# Minibinder mutations against a Microbacterium siderophore-interacting protein

The target is the siderophore-interacting protein from Microbacterium.

Target sequence: MSRPSGGSWLHRSARGAVSGSAGHGRAVGELAAAARAGDAAGVAQLLRPGVMLTVDGGGVVAAPDVAVEGVMPVASFLVDLLTQPRAAVRVESVNGVPGIVVCRDGRVVGVLSVRVRGRRILEAWLVANPDKLTRWTC

Starting binder sequence: SKEIEEAKKAIEKIKDKISEEDLKILEEIVKEGKMPYIIKYKGDLYIFFSLEDIKIFADQILNQ

Modelled complex:
């Protein structure tokens, strides 16, 4: 069982936004744009050293039992996620702040929530478990 | 436990404001289902990783 560090994720992800969603929204928008462009270096610029990404893939998406750690491993994962064939990427409200929804073939296949600290992403959670996404279409 | 009781109280406060499907998900979280879980409420997505997240969610939608 893997869990975000430090208390409630919902509370902590919302607190990462500067002046509401301005700084958080900018980081998410830039993340989406860089990752969709296949620009792993650009994604890396948005990540803090020691960034952690946790994935709930439900056995369908390859997900380690532990978090993906480190600027380049996380950047590569996010680029691979957002450049999948027939994937559409939307910035939507997740836990009260901007997050990323990945759609494929009319279905939500991933919901990414991030925590931002000092304009860079400190921690991220991806829900990609099909059993938990069946209610959502695009 | 105290966390479970607080989560149940929070759900009671908001059960009339959410769909039956969302209520079922919140009740699944209380029964120690596999986390995380996702709810869509008024166009916004909410990811739950703990019982505390239920309390925070309830406070947020009651304060709008």
């Amino acid at each position: 069982m893997s869990r975000p560090s430090g208390g409630s994720w919902l509370h902590r992800s919302a607190r990462g936004a500067v002046s509401g969603s301005a700084g958080h929204g900018r980081a998410v928008g830039e993340l989406a744009a860089a990752a969709r462009a296949g620009d792993a270096a650009g994604v890396a610029q948005l990540l803090r050293p020691g960034v952690m990404l946790t994935v709930d893939g439900g056995g369908v998406v390859a997900a380690p039992d532990v978090a993906v750690e480190g600027v380049m491993p996380v950047a590569s994962f996010l680029v691979d996620l957002l450049t999948q064939p027939r994937a559409a990427v939307r910035v939507e409200s997740v836990n009260g702040v901007p997050g990323i929804v990945v759609c494929r073939d009319g279905r939500v296949v991933g919901v990414l929530s991030v925590r931002v600290r000092g304009r860079r992403i400190l921690e991220a959670w991806l829900v990609a478990n099909p059993d938990k996404l069946t209610r959502w279409t695009c | 436990s105290k966390e479970i009781e607080e989560a149940k109280k929070a759900i009671e406060k908001i059960k009339d404001k959410i769909s039956e499907e969302d209520l079922k998900i919140l009740e699944e979280i209380v029964k120690e289902g596999k986390m995380p879980y996702i709810i869509k409420y008024k166009g916004d997505l909410y990811i739950f990783f703990s019982l505390e997240d239920i309390k925070i969610f309830a406070d947020q939608i009651l304060n709008q």

All structures and binding effects here are computer predictions, with none measured in the laboratory.

## Helix 3 and the binder's strands

Entry for the D53->H variant. In the binder's helix 3, D53 lies against target S8 and L10, hydrogen-bonding to S8 and to the L10 backbone. Predicted verdict: equivalent binder. H53 trades these contacts for target W9, which binder Y46, F48 and I56 also reach, while F49 loses it and I56 leaves target L10 and H11. The gains and losses may cancel. The starting design remains the current lead.

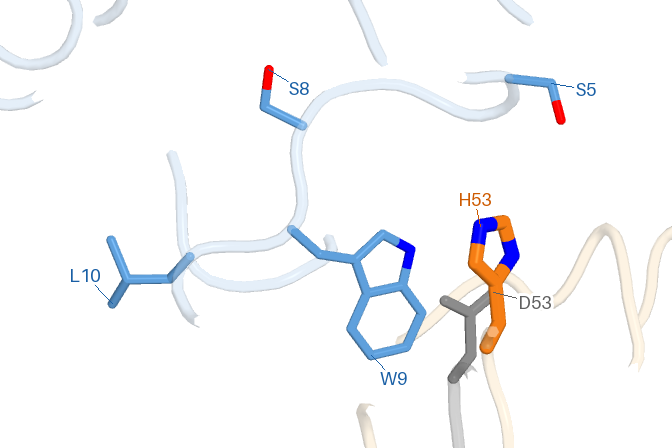
D53->H beside target S5, S8, W9 and L10, with the old side chain gray, the new one orange and target residues blue. Only one of the repeated predictions is pictured each time, with dashes for its possible hydrogen bonds; the text goes by what most predictions agree on, which may be fewer bonds.

What is modeled next is I47->W in strand 2, where the isoleucine rests on target V94 and V127 and its backbone hydrogen-bonds to N95. The mutation appears to impair binding. No reliable pose emerges, so the cause is uncertain, though tryptophan may be too bulky for this spot. I47 stays.

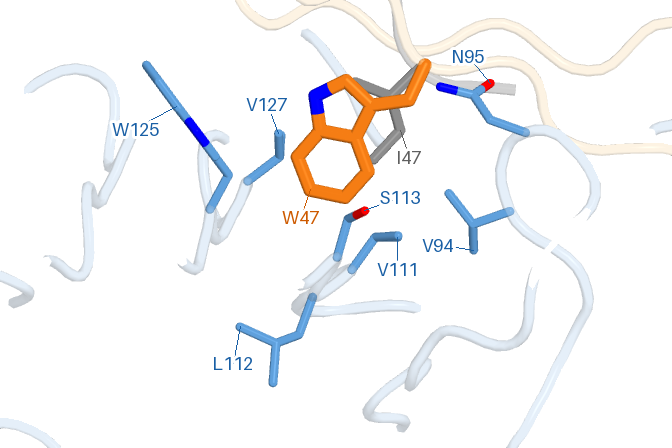
I47->W with target V94, N95, V111, L112, S113, W125 and V127.

In strand 1, binder P36 touches target D56 and W125 and makes a backbone hydrogen bond to K132. Following P36->L, predicted binding is greatly enhanced. L36 keeps that bond, and binder Y37 now meets K132, while binder K34 loses its own bond there. L36 shows no steady side-chain packing in this model, so the contacts hardly explain the gain. Leucine restores the backbone NH that proline lacks, which may suit a strand better. This design becomes the current lead.

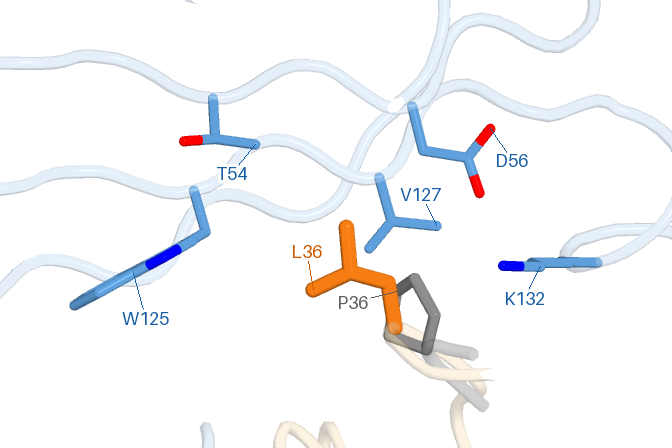
P36->L with target T54, D56, W125, V127 and K132.

## Helix 3 and the loop before it

Entry for the D53->G variant. In the current lead, binder D53 only grazes target L10. Predicted verdict: equivalent binder. G53 has no lasting target contact, and the pose shifts, bringing binder Y46 against target N95 and I47 against V111. The aspartate seems dispensable, but removing it brings no advantage, and the lead is unchanged.

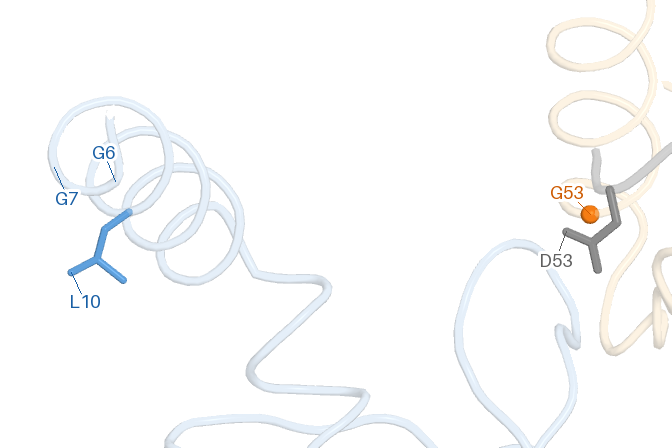
D53->G near target G6, G7 and L10.

The next model, D53->T, replaces the same aspartate at the fringe of target L10, and it appears to enhance binding greatly. T53 just brushes target N95. The pose shifts, with binder Y46 gaining N95, I47 gaining V111 and L45 losing V94. Glycine produces the same gains in contact without the benefit, so they do not explain this result. A small, uncharged side chain may fit the shifted pose better than none. The design, with L36 and T53, is now the current lead.

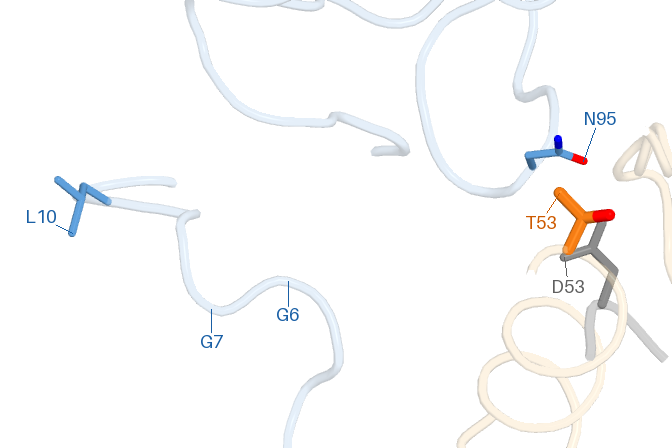
D53->T near target G6, G7, L10 and N95.

Binder F49, in the loop after strand 2, leans on target W125. Following F49->M, predicted binding is essentially unaltered. Methionine reaches the same tryptophan, which suggests that this contact needs nonpolar surface but not necessarily a ring. The lead keeps F49.

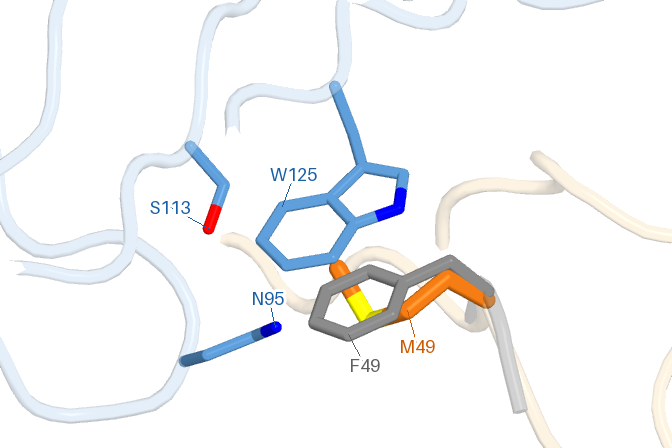
F49->M with target N95, S113 and W125.

## Around target R135 and S93

Entry for the I39->H variant. Binder I39, in strand 1, makes only glancing contact with target R135 and W136. Predicted verdict: severely impaired binder. The model gives no trustworthy placement for H39, and the slight original contacts do not account for so large a loss. Isoleucine favors strands and may support the binder's own fold in a way that the more polar histidine cannot. I39 is retained.

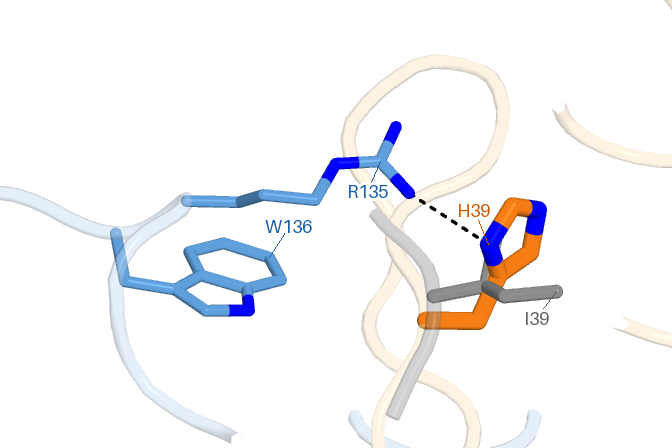
I39->H beside target R135 and W136.

Modeled here is D44->H, in strand 2, where the aspartate sits against target S93. It appears to leave binding unaffected. H44 keeps that contact and adds a hydrogen bond to S93, perhaps worth little because water can supply similar bonds. The mutation is not carried forward.

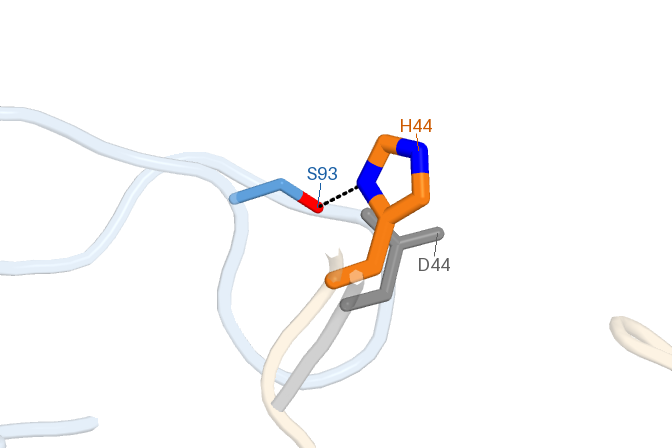
D44->H beside target S93.

In the binder's helix 2, E21 lies along target R135 and forms a salt bridge with it. Following E21->Q, computed binding is about the same. Glutamine still lies along the arginine and replaces the salt bridge with a hydrogen bond, so the negative charge appears optional. The lead keeps E21.

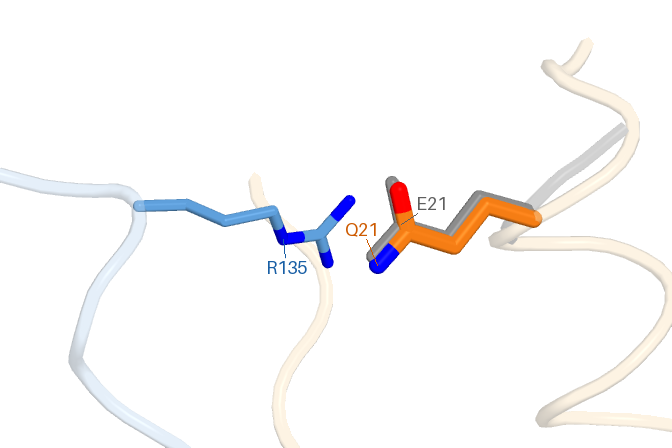
E21->Q beside target R135.

## Helix 3 and the contacts with the target's strands

Entry for the T53->Y variant. The binder's threonine makes only light contact with target N95. Predicted verdict: impaired binder. Y53 reaches target G7 and binder L45 regains V94, but Y46 loses N95, and L36 loses D56 and W125, both of which it touches in the current lead. The large ring may unsettle the strands' fit for little return. T53 stays.

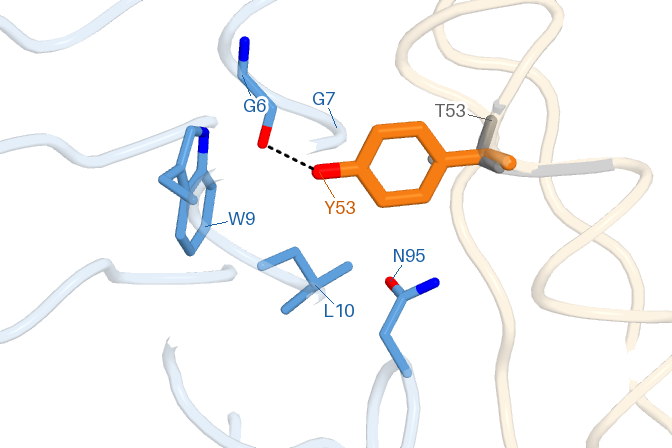
T53->Y with target G6, G7, W9, L10 and N95, with the old binder overlaid on the new pose.

The model now carries L45->F in strand 2. The binder's leucine touches target V111, and its backbone hydrogen-bonds to the backbones of S93 and N95. The mutation appears to enhance binding. F45 preserves this pairing and contacts target V94, V101, V108, V111 and W136, while binder I38 gains K132 and L133. The ring probably fills a hydrophobic pocket that leucine only partly occupies. F45 joins L36 and T53 in the current lead.

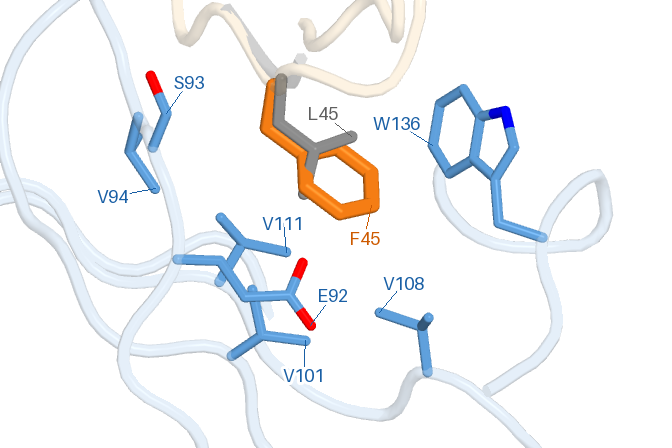
L45->F with target E92, S93, V94, V101, V108, V111 and W136.

Binder L36 now nestles against target T54, V55, D56 and W125, with its backbone still bonded to K132. Following L36->E, predicted binding is reduced. E36 keeps T54, D56 and the backbone bond but loses V55 and W125, and binder I38 loses V127. A carboxylate is likely a poor match for this partly nonpolar patch and may be repelled by target D56. The lead keeps L36.

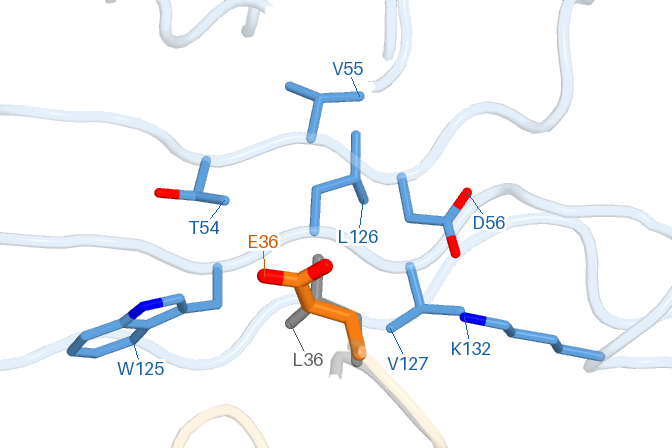
L36->E with target T54, V55, D56, W125, L126, V127 and K132.

## Helix 2 and the loop before strand 1

Entry for the M35->W variant. Binder M35, a loop residue, engages the target only through a backbone hydrogen bond to K132. Predicted verdict: equivalent binder. W35 keeps the bond and adds no contact, as expected if the side chain points away from the target. M35 stays.

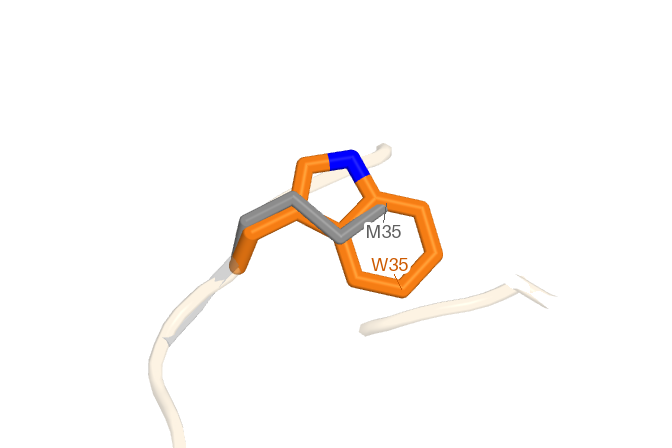
M35->W, with no target residue near enough to be drawn.

What is modeled in this case is E21->Y, replacing the binder glutamate that rests on target R135 and pairs with its charge. Binding appears unaffected. Tyrosine lies against the arginine without a salt bridge. Together with the glutamine result, this suggests that several kinds of side chain can accompany R135 about equally well. The lead is unchanged.

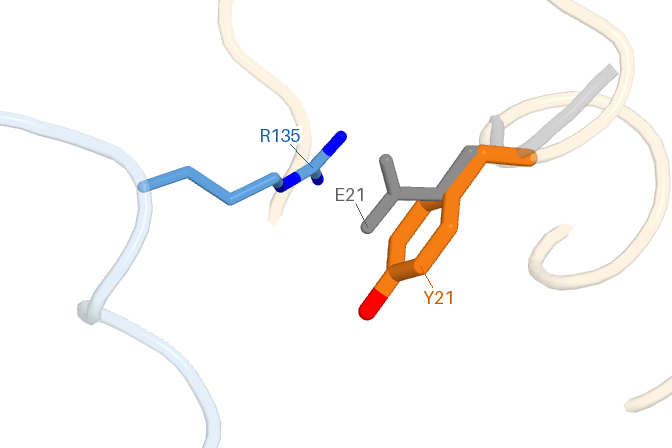
E21->Y beside target R135.

## Strand 2 and the target's valines

In the current lead, binder I47 contacts target V94, V111 and V127, with a backbone hydrogen bond to N95. Following I47->L, predicted binding is essentially unaltered. The pose shifts, and L47 gives up V94 for S113 and W125 while keeping the rest. Binder I56 gains target V18, but I38 loses K132 and F45 loses V108. The packing seems to be redistributed without net gain, and I47 stays.

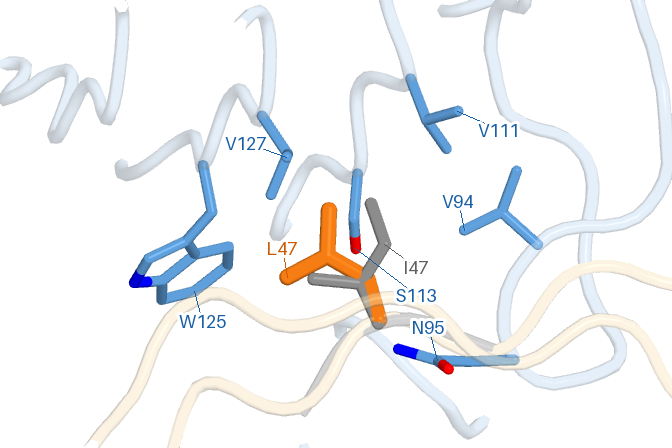
I47->L with target V94, N95, V111, S113, W125 and V127, with the old binder overlaid on the new pose.

Entry for the F45->M variant. Binder F45 sits among target V94, V101, V108, V111 and W136 and pairs through its backbone with S93 and N95. Predicted verdict: severely impaired binder. M45 loses V94, V108 and the backbone bond to S93. Farther away, binder E21 parts from R135 and I38 from V127. Hydrophobicity alone seems insufficient, and the broad, rigid ring may help hold the strand in place. F45 is retained.

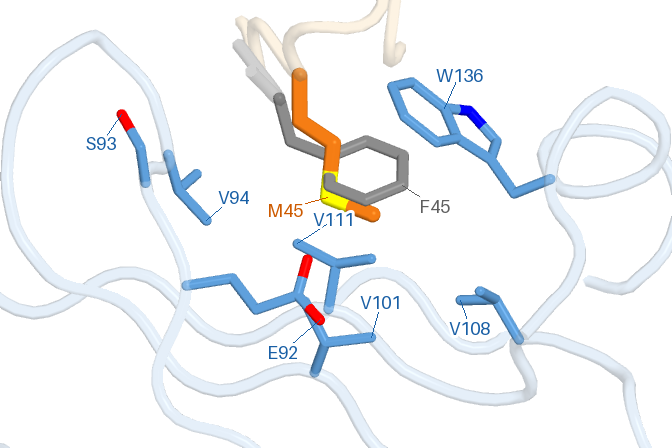
F45->M with target E92, S93, V94, V101, V108, V111 and W136.

The next model is F45->K, replacing the same ring in its pocket of target valines and W136. It appears to impair binding greatly. K45 forms a salt bridge with target E92 but, like methionine, loses V94, V108 and the backbone bond to S93. Binder I38 also loses V127 and K132, and D44 loses S93. The charge pair apparently cannot make up for a poorly filled pocket. The lead keeps F45.

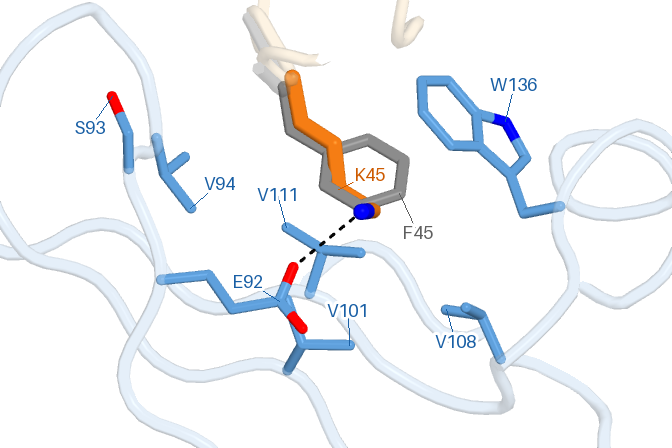
F45->K with target E92, S93, V94, V101, V108, V111 and W136.

Binder I47 remains set against target V94, V111 and V127 and bonded to N95. Following I47->M, computed binding is about the same. M47 gives up V94, keeps the other contacts and extends to L112, S113 and W125. Binder L36 gains V127, while I38 loses K132 and L133 and F45 loses V108. As with leucine, a wider reach seems to be offset by losses nearby, and the mutation is not adopted.

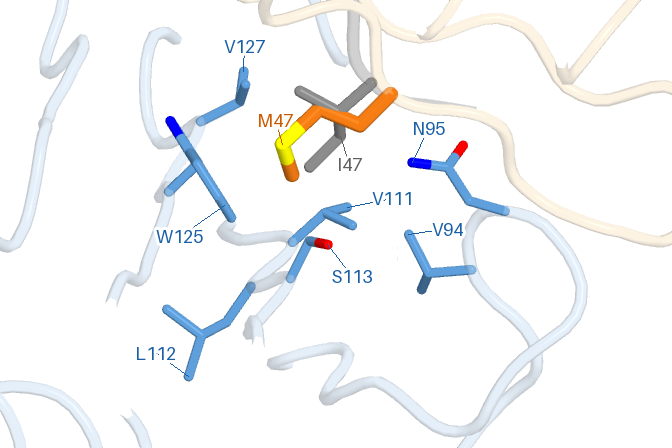
I47->M with target V94, N95, V111, L112, S113, W125 and V127.

## What the target wants from a binder

The best design overall carries P36->L, L45->F and D53->T. It is predicted to bind far better than the starting design, with a confidently modeled interface.

Final binder sequence: SKEIEEAKKAIEKIKDKISEEDLKILEEIVKEGKMLYIIKYKGDFYIFFSLETIKIFADQILNQ

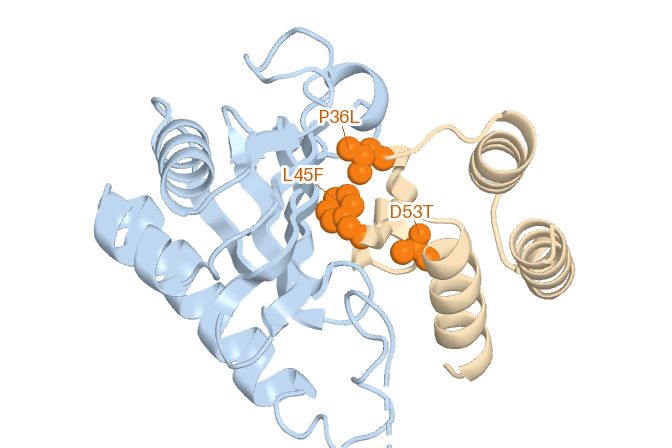
The whole final complex, with the target pale blue, the binder pale orange and the side chains that differ from the start as orange spheres.

The predictions favor a binder whose strands combine backbone hydrogen bonds with well-fitted nonpolar side chains. Binder positions 45 and 47 supply backbone bonds in the target's S93 to N95 stretch, and positions 35 and 36 bond to K132. Position 45 does best with phenylalanine, in the pocket formed by target V94, V101, V108, V111 and W136. Position 36 favors leucine, beside target V55 and W125, and position 47 accepts isoleucine, leucine or methionine against V111 and V127. Binder I38, which is not varied, spans target V111, V127, K132, L133 and W136.

Light contact does not make a position unimportant, since the models favor threonine at 53 and isoleucine at 39, for reasons the contacts leave unclear. Binder positions 21, 35, 44 and 49 tolerate the replacements tried, without predicted gain. The predictions argue against methionine or lysine at 45, glutamate or a return to proline at 36, histidine at 39, tryptophan at 47 and tyrosine at 53.